Designing a minibinder for a RelE/ParE family toxin

The target is a type II toxin-antitoxin system RelE/ParE family toxin from Enterobacterales.

Target sequence: MSSYTLRFTRTAEVCLFDIESFKTSTMGTALAARFVDDLFDIIVNSLEADPFRYRYNIELLELGLEAREYLTPQGYRVLYGIDDNVVDVWLILHTRQDIETALWRHMMFR

Starting binder sequence: MSRIEELKERIKRNFSYLLENAPELFADDREQAERTAANMDEILAGMPESELELYAAFFEHVVERAQ

Predicted starting complex, target first:
């Protein structure tokens, strides 16, 4: 049974903070924090179980990146890569968000 | 030059190219883009190699599309 090290990049951490901030405005601080904790746990558990289970994202593959995408039950797209035993989570976006727009925003407004 | 330094230089070069040659891509955010360029070394220093690979490929794609 393979052991994987999950890493959340700084961009992925910002994604989680953005999600929490948005949820805070709609459901309040305590519920938003729980929402993001649950989202984080599902991502970790799913990717640790089998990071090869999920398919490549076609848009990023066209850029030459072998990035996979996990679609969470909460409606988020998790973009990640695998190198040996390391799983790097790069982006966590609502499924309606455009990937290129998100990359622009995270570079421009960091 | 290490791989990490190479990736950082590619990102900086392509971002500067876009500011000089395709400013319309930044629309009304040109001032923010100039601040981003000025702070680029600090921004990139916080990125692991895998994230640098992502942004290097992304900005090369944007430059290619703008040409």
């Amino acid at each position: 049974m393979s052991s994987y090290t999950l890493r959340f990049t700084r961009t992925a951490e910002v994604c989680l903070f953005d999600i929490e901030s948005f949820k805070t405005s709609t459901m309040g601080t305590a519920l938003a924090a729980r929402f993001v904790d649950d989202l984080f746990d599902i991502i970790v558990n799913s990717l640790e179980a089998d990071p090869f289970r999920y398919r490549y994202n076609i848009e990023l593959l066209e850029l030459g990146l072998e990035a996979r995408e996990y679609l969470t039950p909460q409606g988020y797209r998790v973009l990640y890569g695998i190198d040996d035993n390391v799983v790097d989570v790069w982006l966590i976006l609502h499924t309606r968000q455009d990937i290129e727009t998100a990359l622009w925003r995270h570079m421009m407004f960091r | 030059m290490s791989r990490i330094e190479e990736l950082k230089e590619r990102i900086k070069r392509n971002f500067s190219y876009l500011l000089e040659n395709a400013p319309e891509l930044f629309a009304d955010d040109r001032e923010q883009a100039e601040r981003t360029a000025a702070n680029m070394d600090e921004i990139l220093a916080g990125m692991p190699e895998s994230e640098l690979e992502l942004y290097a490929a992304f900005f090369e794609h944007v430059v290619e599309r703008a040409q």

All structures and effects of sequence changes described here are inferred from computer predictions rather than measured.

Is the binder predicted to stick better with leucine in place of its Ile43 (helix 2) and threonine in place of its Arg65 (helix 3)? No, predicted binding worsens. Leu43 leans more firmly on the target's Met107, but threonine cannot reproduce arginine's salt bridge to the target's Glu100, probably the costlier change. The starting binder remains the best design so far.

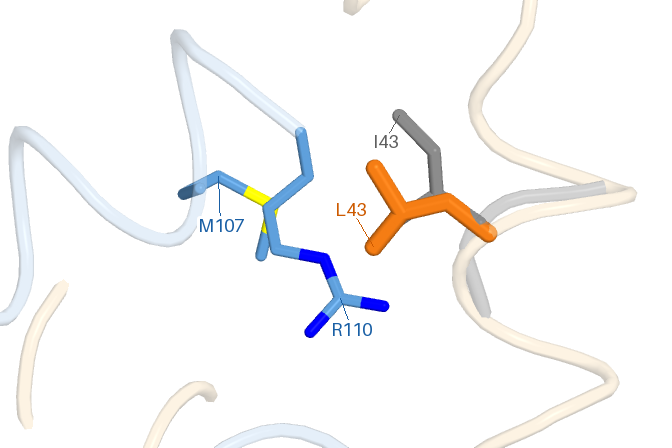
Leucine in place of Ile43 near the target's Met107 and Arg110, with the old side chain gray, the new one orange and target residues blue. These views use one predicted model apiece and draw its polar contacts as dashes; only those that persist from model to model count as bonds in the text.

Is a variant with methionine in place of loop residue Phe26, isoleucine in place of Leu44 (helix 2) and leucine in place of Phe58 (helix 3) predicted to bind better? No, far worse. Position 44 stays marginal, but Met26 loses the target's Met108, and Leu58 trades the target's Glu100 and Trp104 for Leu60 and Ile99. The broad aromatic rings may fit better.

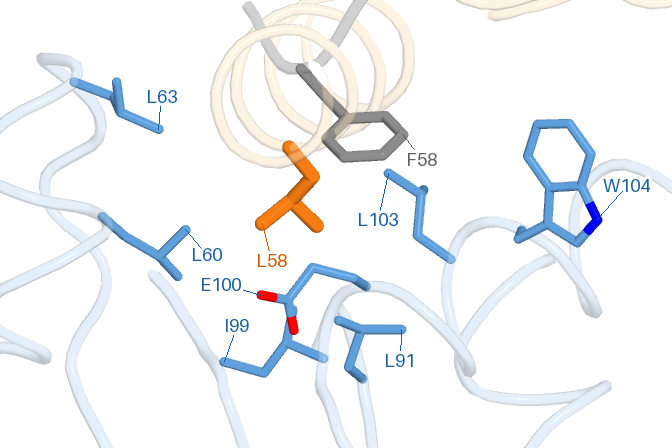
Leucine in place of Phe58, with the target's Leu60, Ile99, Leu103 and Trp104.

True or false: alanine in place of Leu18 (helix 1) and phenylalanine in place of Ala45 (helix 2) would cost predicted binding? True, binding is lost. Phe45 gains a backbone hydrogen bond to the target's Arg10, but alanine seems too short to cover the target's Trp104 as leucine does.

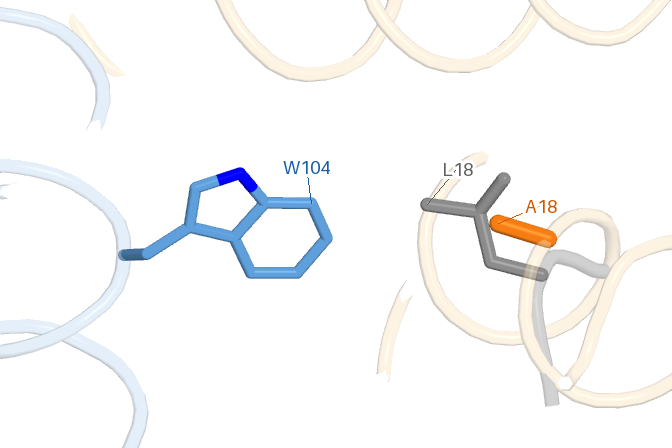
Alanine in place of Leu18, with the target's Trp104.

Does the modelled binder hold more tightly with threonine in place of Ile43 and, on helix 3, tyrosine in place of both Leu54 and Phe58? Seemingly not; its grip loosens greatly. Position 43 remains peripheral, and Tyr58 adds hydrogen bonds to the target's Glu100 and Trp104. Tyr54, however, loses the target's Leu65 and Leu103, perhaps being too bulky for leucine's niche.

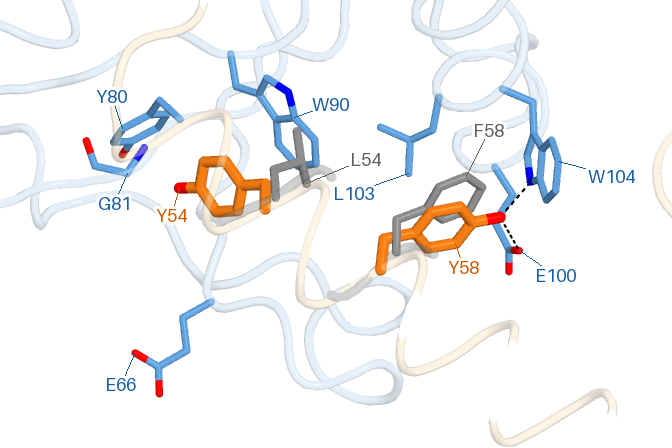
Tyrosine in place of Leu54 and Phe58, with the target's Trp90, Glu100, Leu103 and Trp104.

On helix 3, are glutamate in place of Leu54, leucine in place of His61 and tyrosine in place of Val62 expected to enhance or reduce affinity? They are expected to reduce it sharply. No reliable bound arrangement emerges, so the new contacts are unknown. The original residues touch the target's Leu63, Leu65, Trp90, Leu103 and Trp104, and a charge at 54 plausibly suits this oily surface poorly.

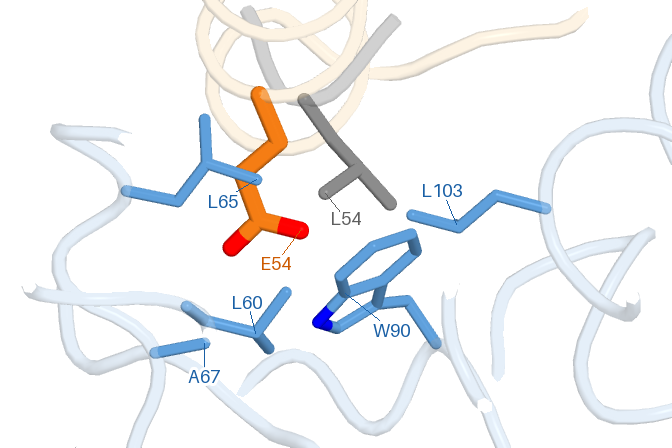
Glutamate in place of Leu54, with the target's Leu65, Trp90 and Leu103.

True or false: leucine in place of Ala33 (helix 2), with glutamine in place of Glu51 and arginine in place of His61 (helix 3), weakens predicted binding? True, considerably. Positions 33 and 61 still touch the target's Met108 and Leu63, respectively. Neutral Gln51 keeps the hydrogen bond to the target's Thr11 but loses the salt bridge to its Arg110, which may contribute.

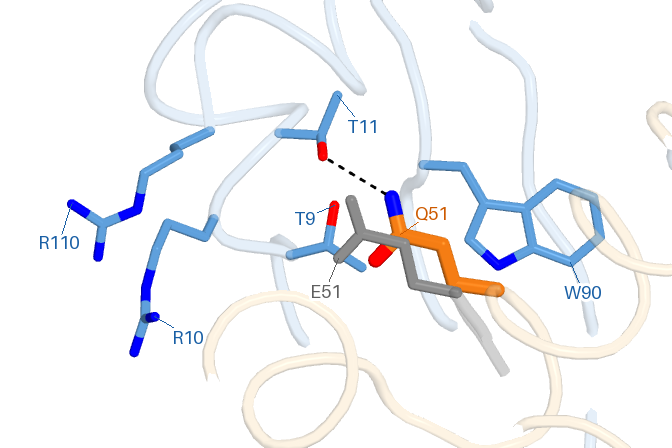
Glutamine in place of Glu51, with the target's Thr9, Thr11 and Arg110.

Would valine in place of Phe26 and tyrosine in place of Thr36 (helix 2) improve predicted binding? No, they make it much worse. Little Val26 reaches the target's Trp104 but no longer its Met108. Tyr36 touches that methionine, yet the hydrogen bonds from binder positions 32 and 36 to its backbone vanish, suggesting that the larger ring disrupts a close fit.

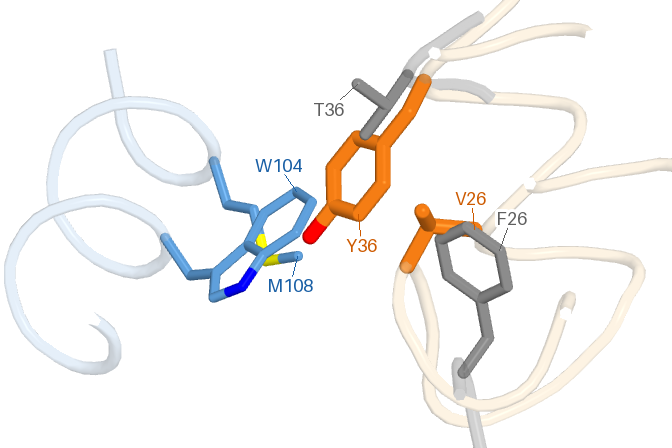
Valine in place of Phe26 and tyrosine in place of Thr36 near the target's Trp104 and Met108, with the old binder overlaid on the new pose.

Is the predicted binder better with tyrosine in place of Phe15 (helix 1), phenylalanine in place of Leu54 and leucine in place of Phe58? No, far worse. Tyr15 leaves the target's Met108, Phe54 leaves its Leu103, and Leu58 leaves its Glu100 and Trp104. Exchanging two oily side chains preserves composition, but shape apparently matters too.

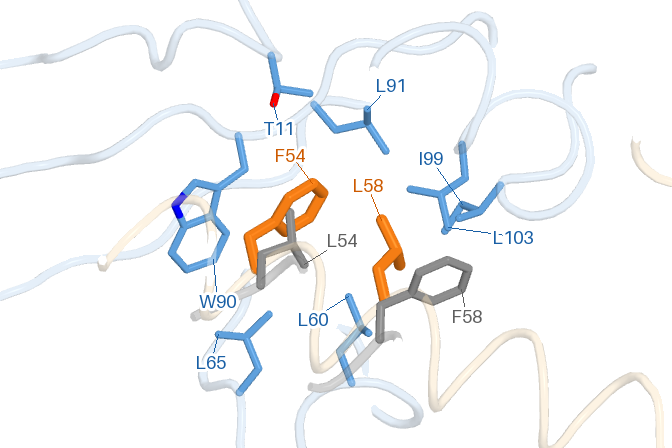
Phenylalanine in place of Leu54 and leucine in place of Phe58, with the target's Leu65, Trp90, Ile99 and Leu103.

True or false: lysine in place of Gln32 (helix 2) and aspartate in place of Ser50 (helix 3) would sacrifice predicted binding? True, a great deal. Lys32 loses the hydrogen bond to the target's Met108 backbone. Serine hydrogen-bonds to the target's Asp88 and Trp90, whereas aspartate loses both bonds and puts a likely repulsive negative charge beside Asp88.

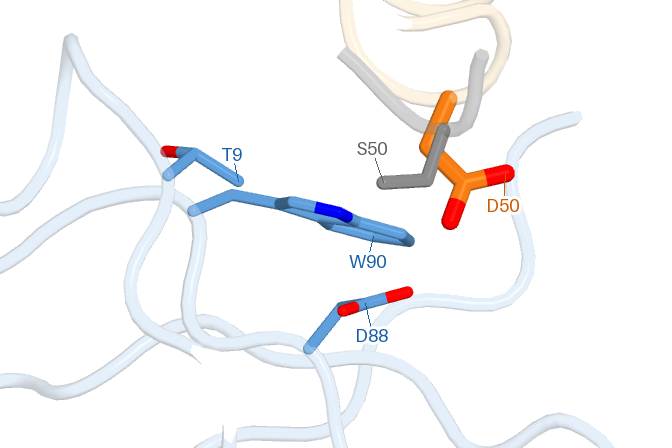
Aspartate in place of Ser50, with the target's Asp88 and Trp90.

Does the modelled grip tighten with threonine in place of Ile11 (helix 1), plus histidine in place of Tyr55 and glutamine in place of Ala57 (helix 3)? Seemingly not; it loosens markedly. Position 11 stays peripheral and Gln57 meets the target's Leu65. His55 keeps the target's Met107 but loses both packing and a backbone hydrogen bond with its Leu103, perhaps lacking tyrosine's reach.

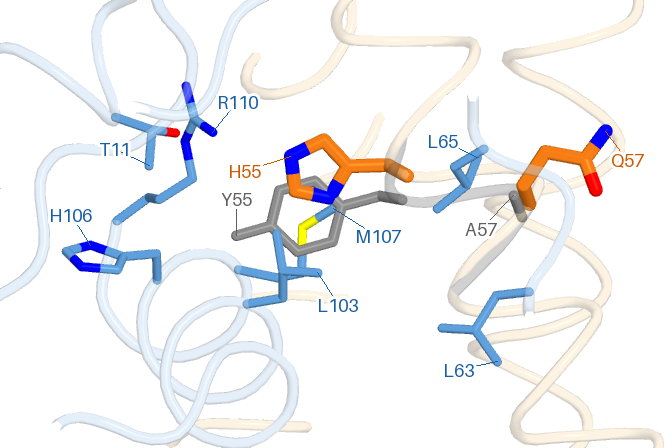
Histidine in place of Tyr55 and glutamine in place of Ala57, with the target's Leu65, Leu103 and Met107.

Should tyrosine in place of Phe58 and aspartate in place of Arg65 raise or lower expected affinity? They are expected to lower it. Tyr58 retains phenylalanine's partners and hydrogen-bonds to the target's Glu100 backbone. Asp65 forfeits the salt bridge to that glutamate, again suggesting that a positive charge helps there.

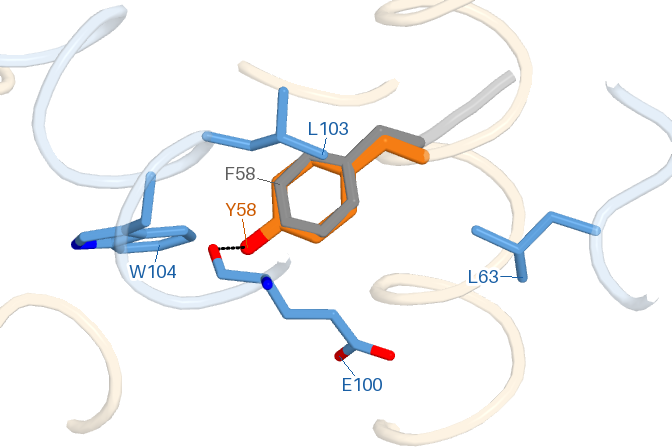
Tyrosine in place of Phe58, with the target's Glu100, Leu103 and Trp104.

True or false: alanine in place of Gln32, arginine in place of Ser50 and glutamine in place of Glu53 (helix 3) make a weaker predicted binder? True, it weakens. Position 53 still only grazes the target's Leu65, while Ala32 loses the target's Met108. Arg50 finds a salt bridge with the target's Asp83 but abandons serine's hydrogen bonds, so a new charge pair does not guarantee a gain.

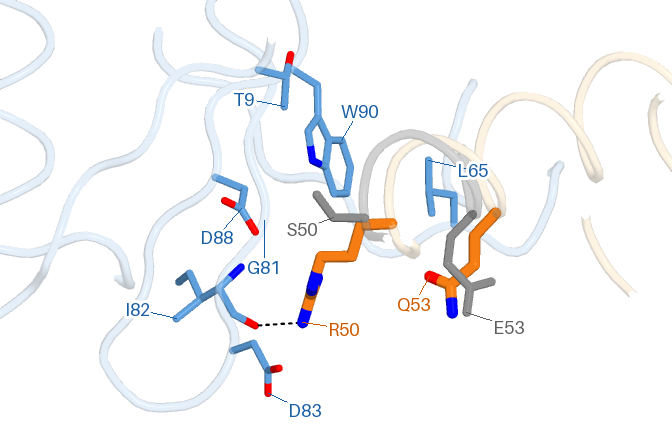
Arginine in place of Ser50 and glutamine in place of Glu53, with the target's Leu65, Asp83, Asp88 and Trp90.

Do lysine in place of loop residue Asp29, glycine in place of Ala33 and aspartate in place of loop residue Pro48 help the binder stick? Yes, predicted binding improves. Position 29 still rests against the target's Phe109, Gly33 draws away from its Met108, and Asp48 loses its Thr9. These contacts hardly explain the gain, though the binder's Glu51 and Tyr55 form new hydrogen bonds to the target's Thr11. All three substitutions carry forward into the new best design so far.

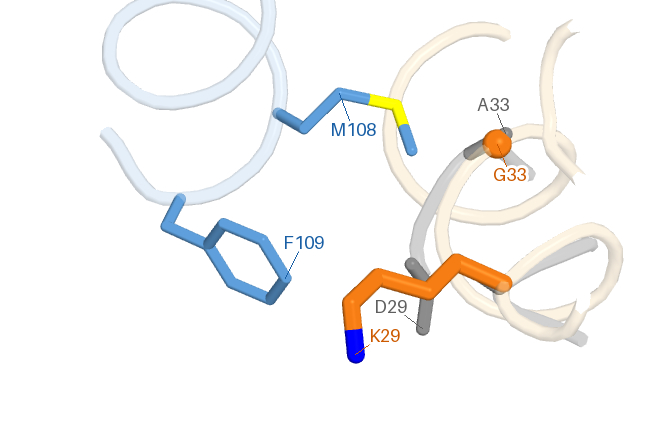
Lysine in place of Asp29 and glycine in place of Ala33, with the target's Met108 and Phe109.

Is adding serine in place of Leu44 and tyrosine in place of Phe58 predicted to give a better binder? No, a worse one. Ser44 gives up a faint contact with the target's Met107, and Tyr58 here loses its Trp104. Tyrosine's contacts vary between variants, but none carrying it at 58 comes out ahead.

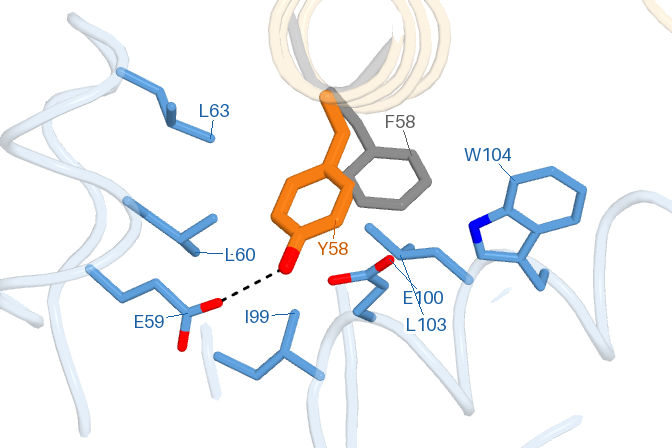
Tyrosine in place of Phe58, with the target's Glu100, Leu103 and Trp104.

True or false: tyrosine in place of Leu25, isoleucine in place of Phe26 and threonine in place of Lys29, all in one loop, would cost predicted binding? True, heavily. Tyr25 and Thr29 lose their respective contacts with the target's Trp104 and Phe109. Ile26 gains a backbone hydrogen bond to that tryptophan but, like methionine and valine, misses the target's Met108. Phenylalanine seems better shaped to span both.

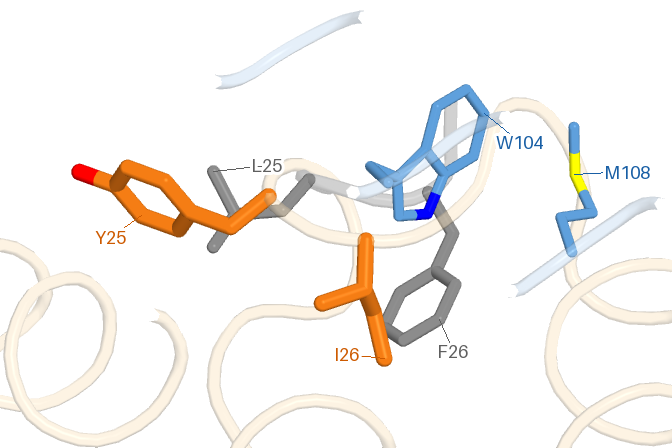
Tyrosine in place of Leu25 and isoleucine in place of Phe26, with the target's Trp104 and Met108.

Does the modelled binder hold tighter with serine in place of loop residue Met47 and methionine in place of Phe59 (helix 3)? Seemingly not; its grip stays similar. Ser47 leaves the target's Met107 and Arg110, while Met59 keeps its Trp104 but loses Met107. These contacts look dispensable, but the substitutions are not retained.

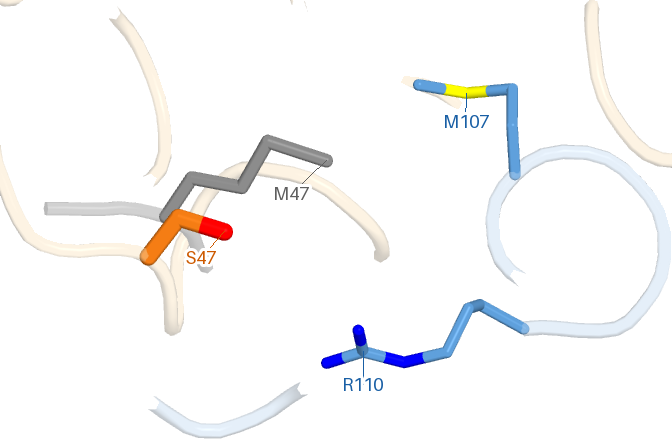
Serine in place of Met47, with the target's Met107 and Arg110.

Are lysine in place of Leu18 and alanine in place of His61 expected to enhance or reduce affinity? They are expected to reduce it greatly. Lys18 still touches the target's Trp104 but brings charge to an oily patch. Ala61 keeps the target's Leu63 but loses the hydrogen bond that histidine makes to its Glu100 in the best design so far. Either could matter.

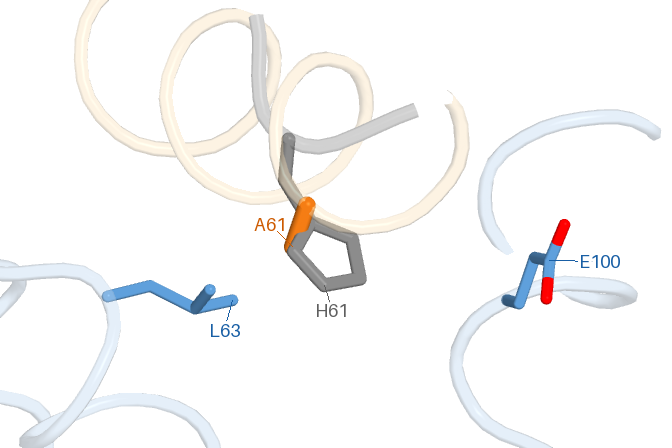
Alanine in place of His61, with the target's Leu63 and Glu100.

True or false: glycine in place of Ser50, glutamine in place of Glu51 and valine in place of Leu54 weaken predicted binding? True, severely. Val54 still meets the target's Trp90 and Leu103, but Gly50 loses serine's hydrogen bonds, and Gln51 loses the bonds to the target's Arg110 and Thr11 backbone. The polar losses seem the likelier cause.

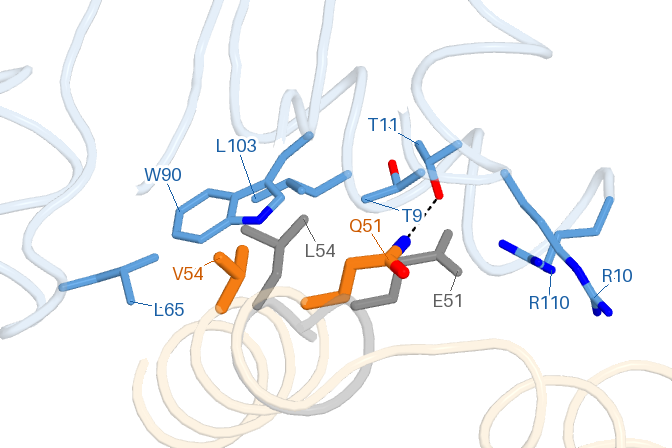
Glutamine in place of Glu51 and valine in place of Leu54, with the target's Thr11, Trp90, Leu103 and Arg110.

Would leucine in place of Ala37 (helix 2) and asparagine in place of Asp48 improve predicted binding? Yes, it improves, and both are kept. Neither alanine nor leucine at 37 steadily touches the target, and Asn48 only brushes the target's Arg7, Thr9 and Asp88. Removing negative charge near Asp88 or steadying the binder's fold might help, but the contacts cannot settle this.

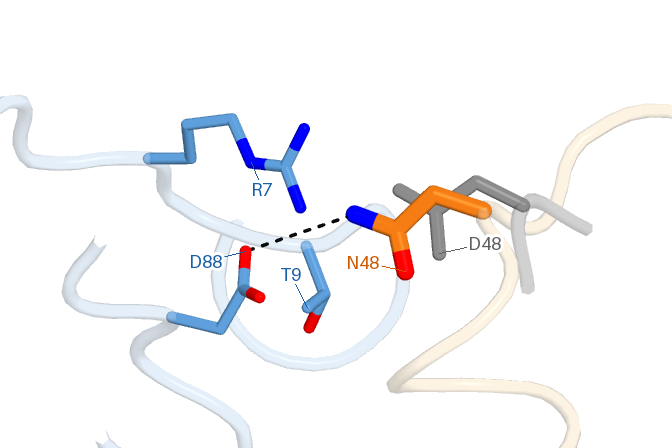
Asparagine in place of Asp48, with the target's Arg7, Thr9 and Asp88.

This variant is the overall best. Carrying Lys29, Gly33, Leu37 and Asn48, it has a confidently modelled interface and is predicted to bind far better than the starting design.

Final binder sequence: MSRIEELKERIKRNFSYLLENAPELFADKREQGERTLANMDEILAGMNESELELYAAFFEHVVERAQ

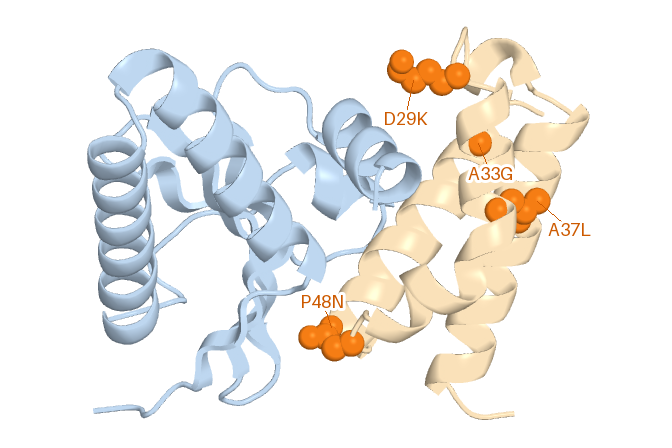
The final complex, with the target pale blue, the binder pale orange and side chains that differ from the start as orange spheres.

Because substitutions come in groups, individual preferences remain inferences. The predictions favor oily side chains over the target's Leu103, Trp104, Met107 and Met108: on the binder, phenylalanine at 15, 26 and 58, leucine at 18 and 54, and tyrosine at 55. Around this core they favor precise polar partners. The binder's Gln32 and Thr36 bond to the target's Met108 backbone, Ser50 to its Asp88 and Trp90, Glu51 to its Arg10 backbone and Thr11, and His61 and Arg65 to its Glu100.

The predictions argue against adding charge to the oily patch, placing an acid beside the target's Asp88, resizing core side chains or stripping away these polar partners. The predicted gains come from changes at the margins that leave those core residues in place.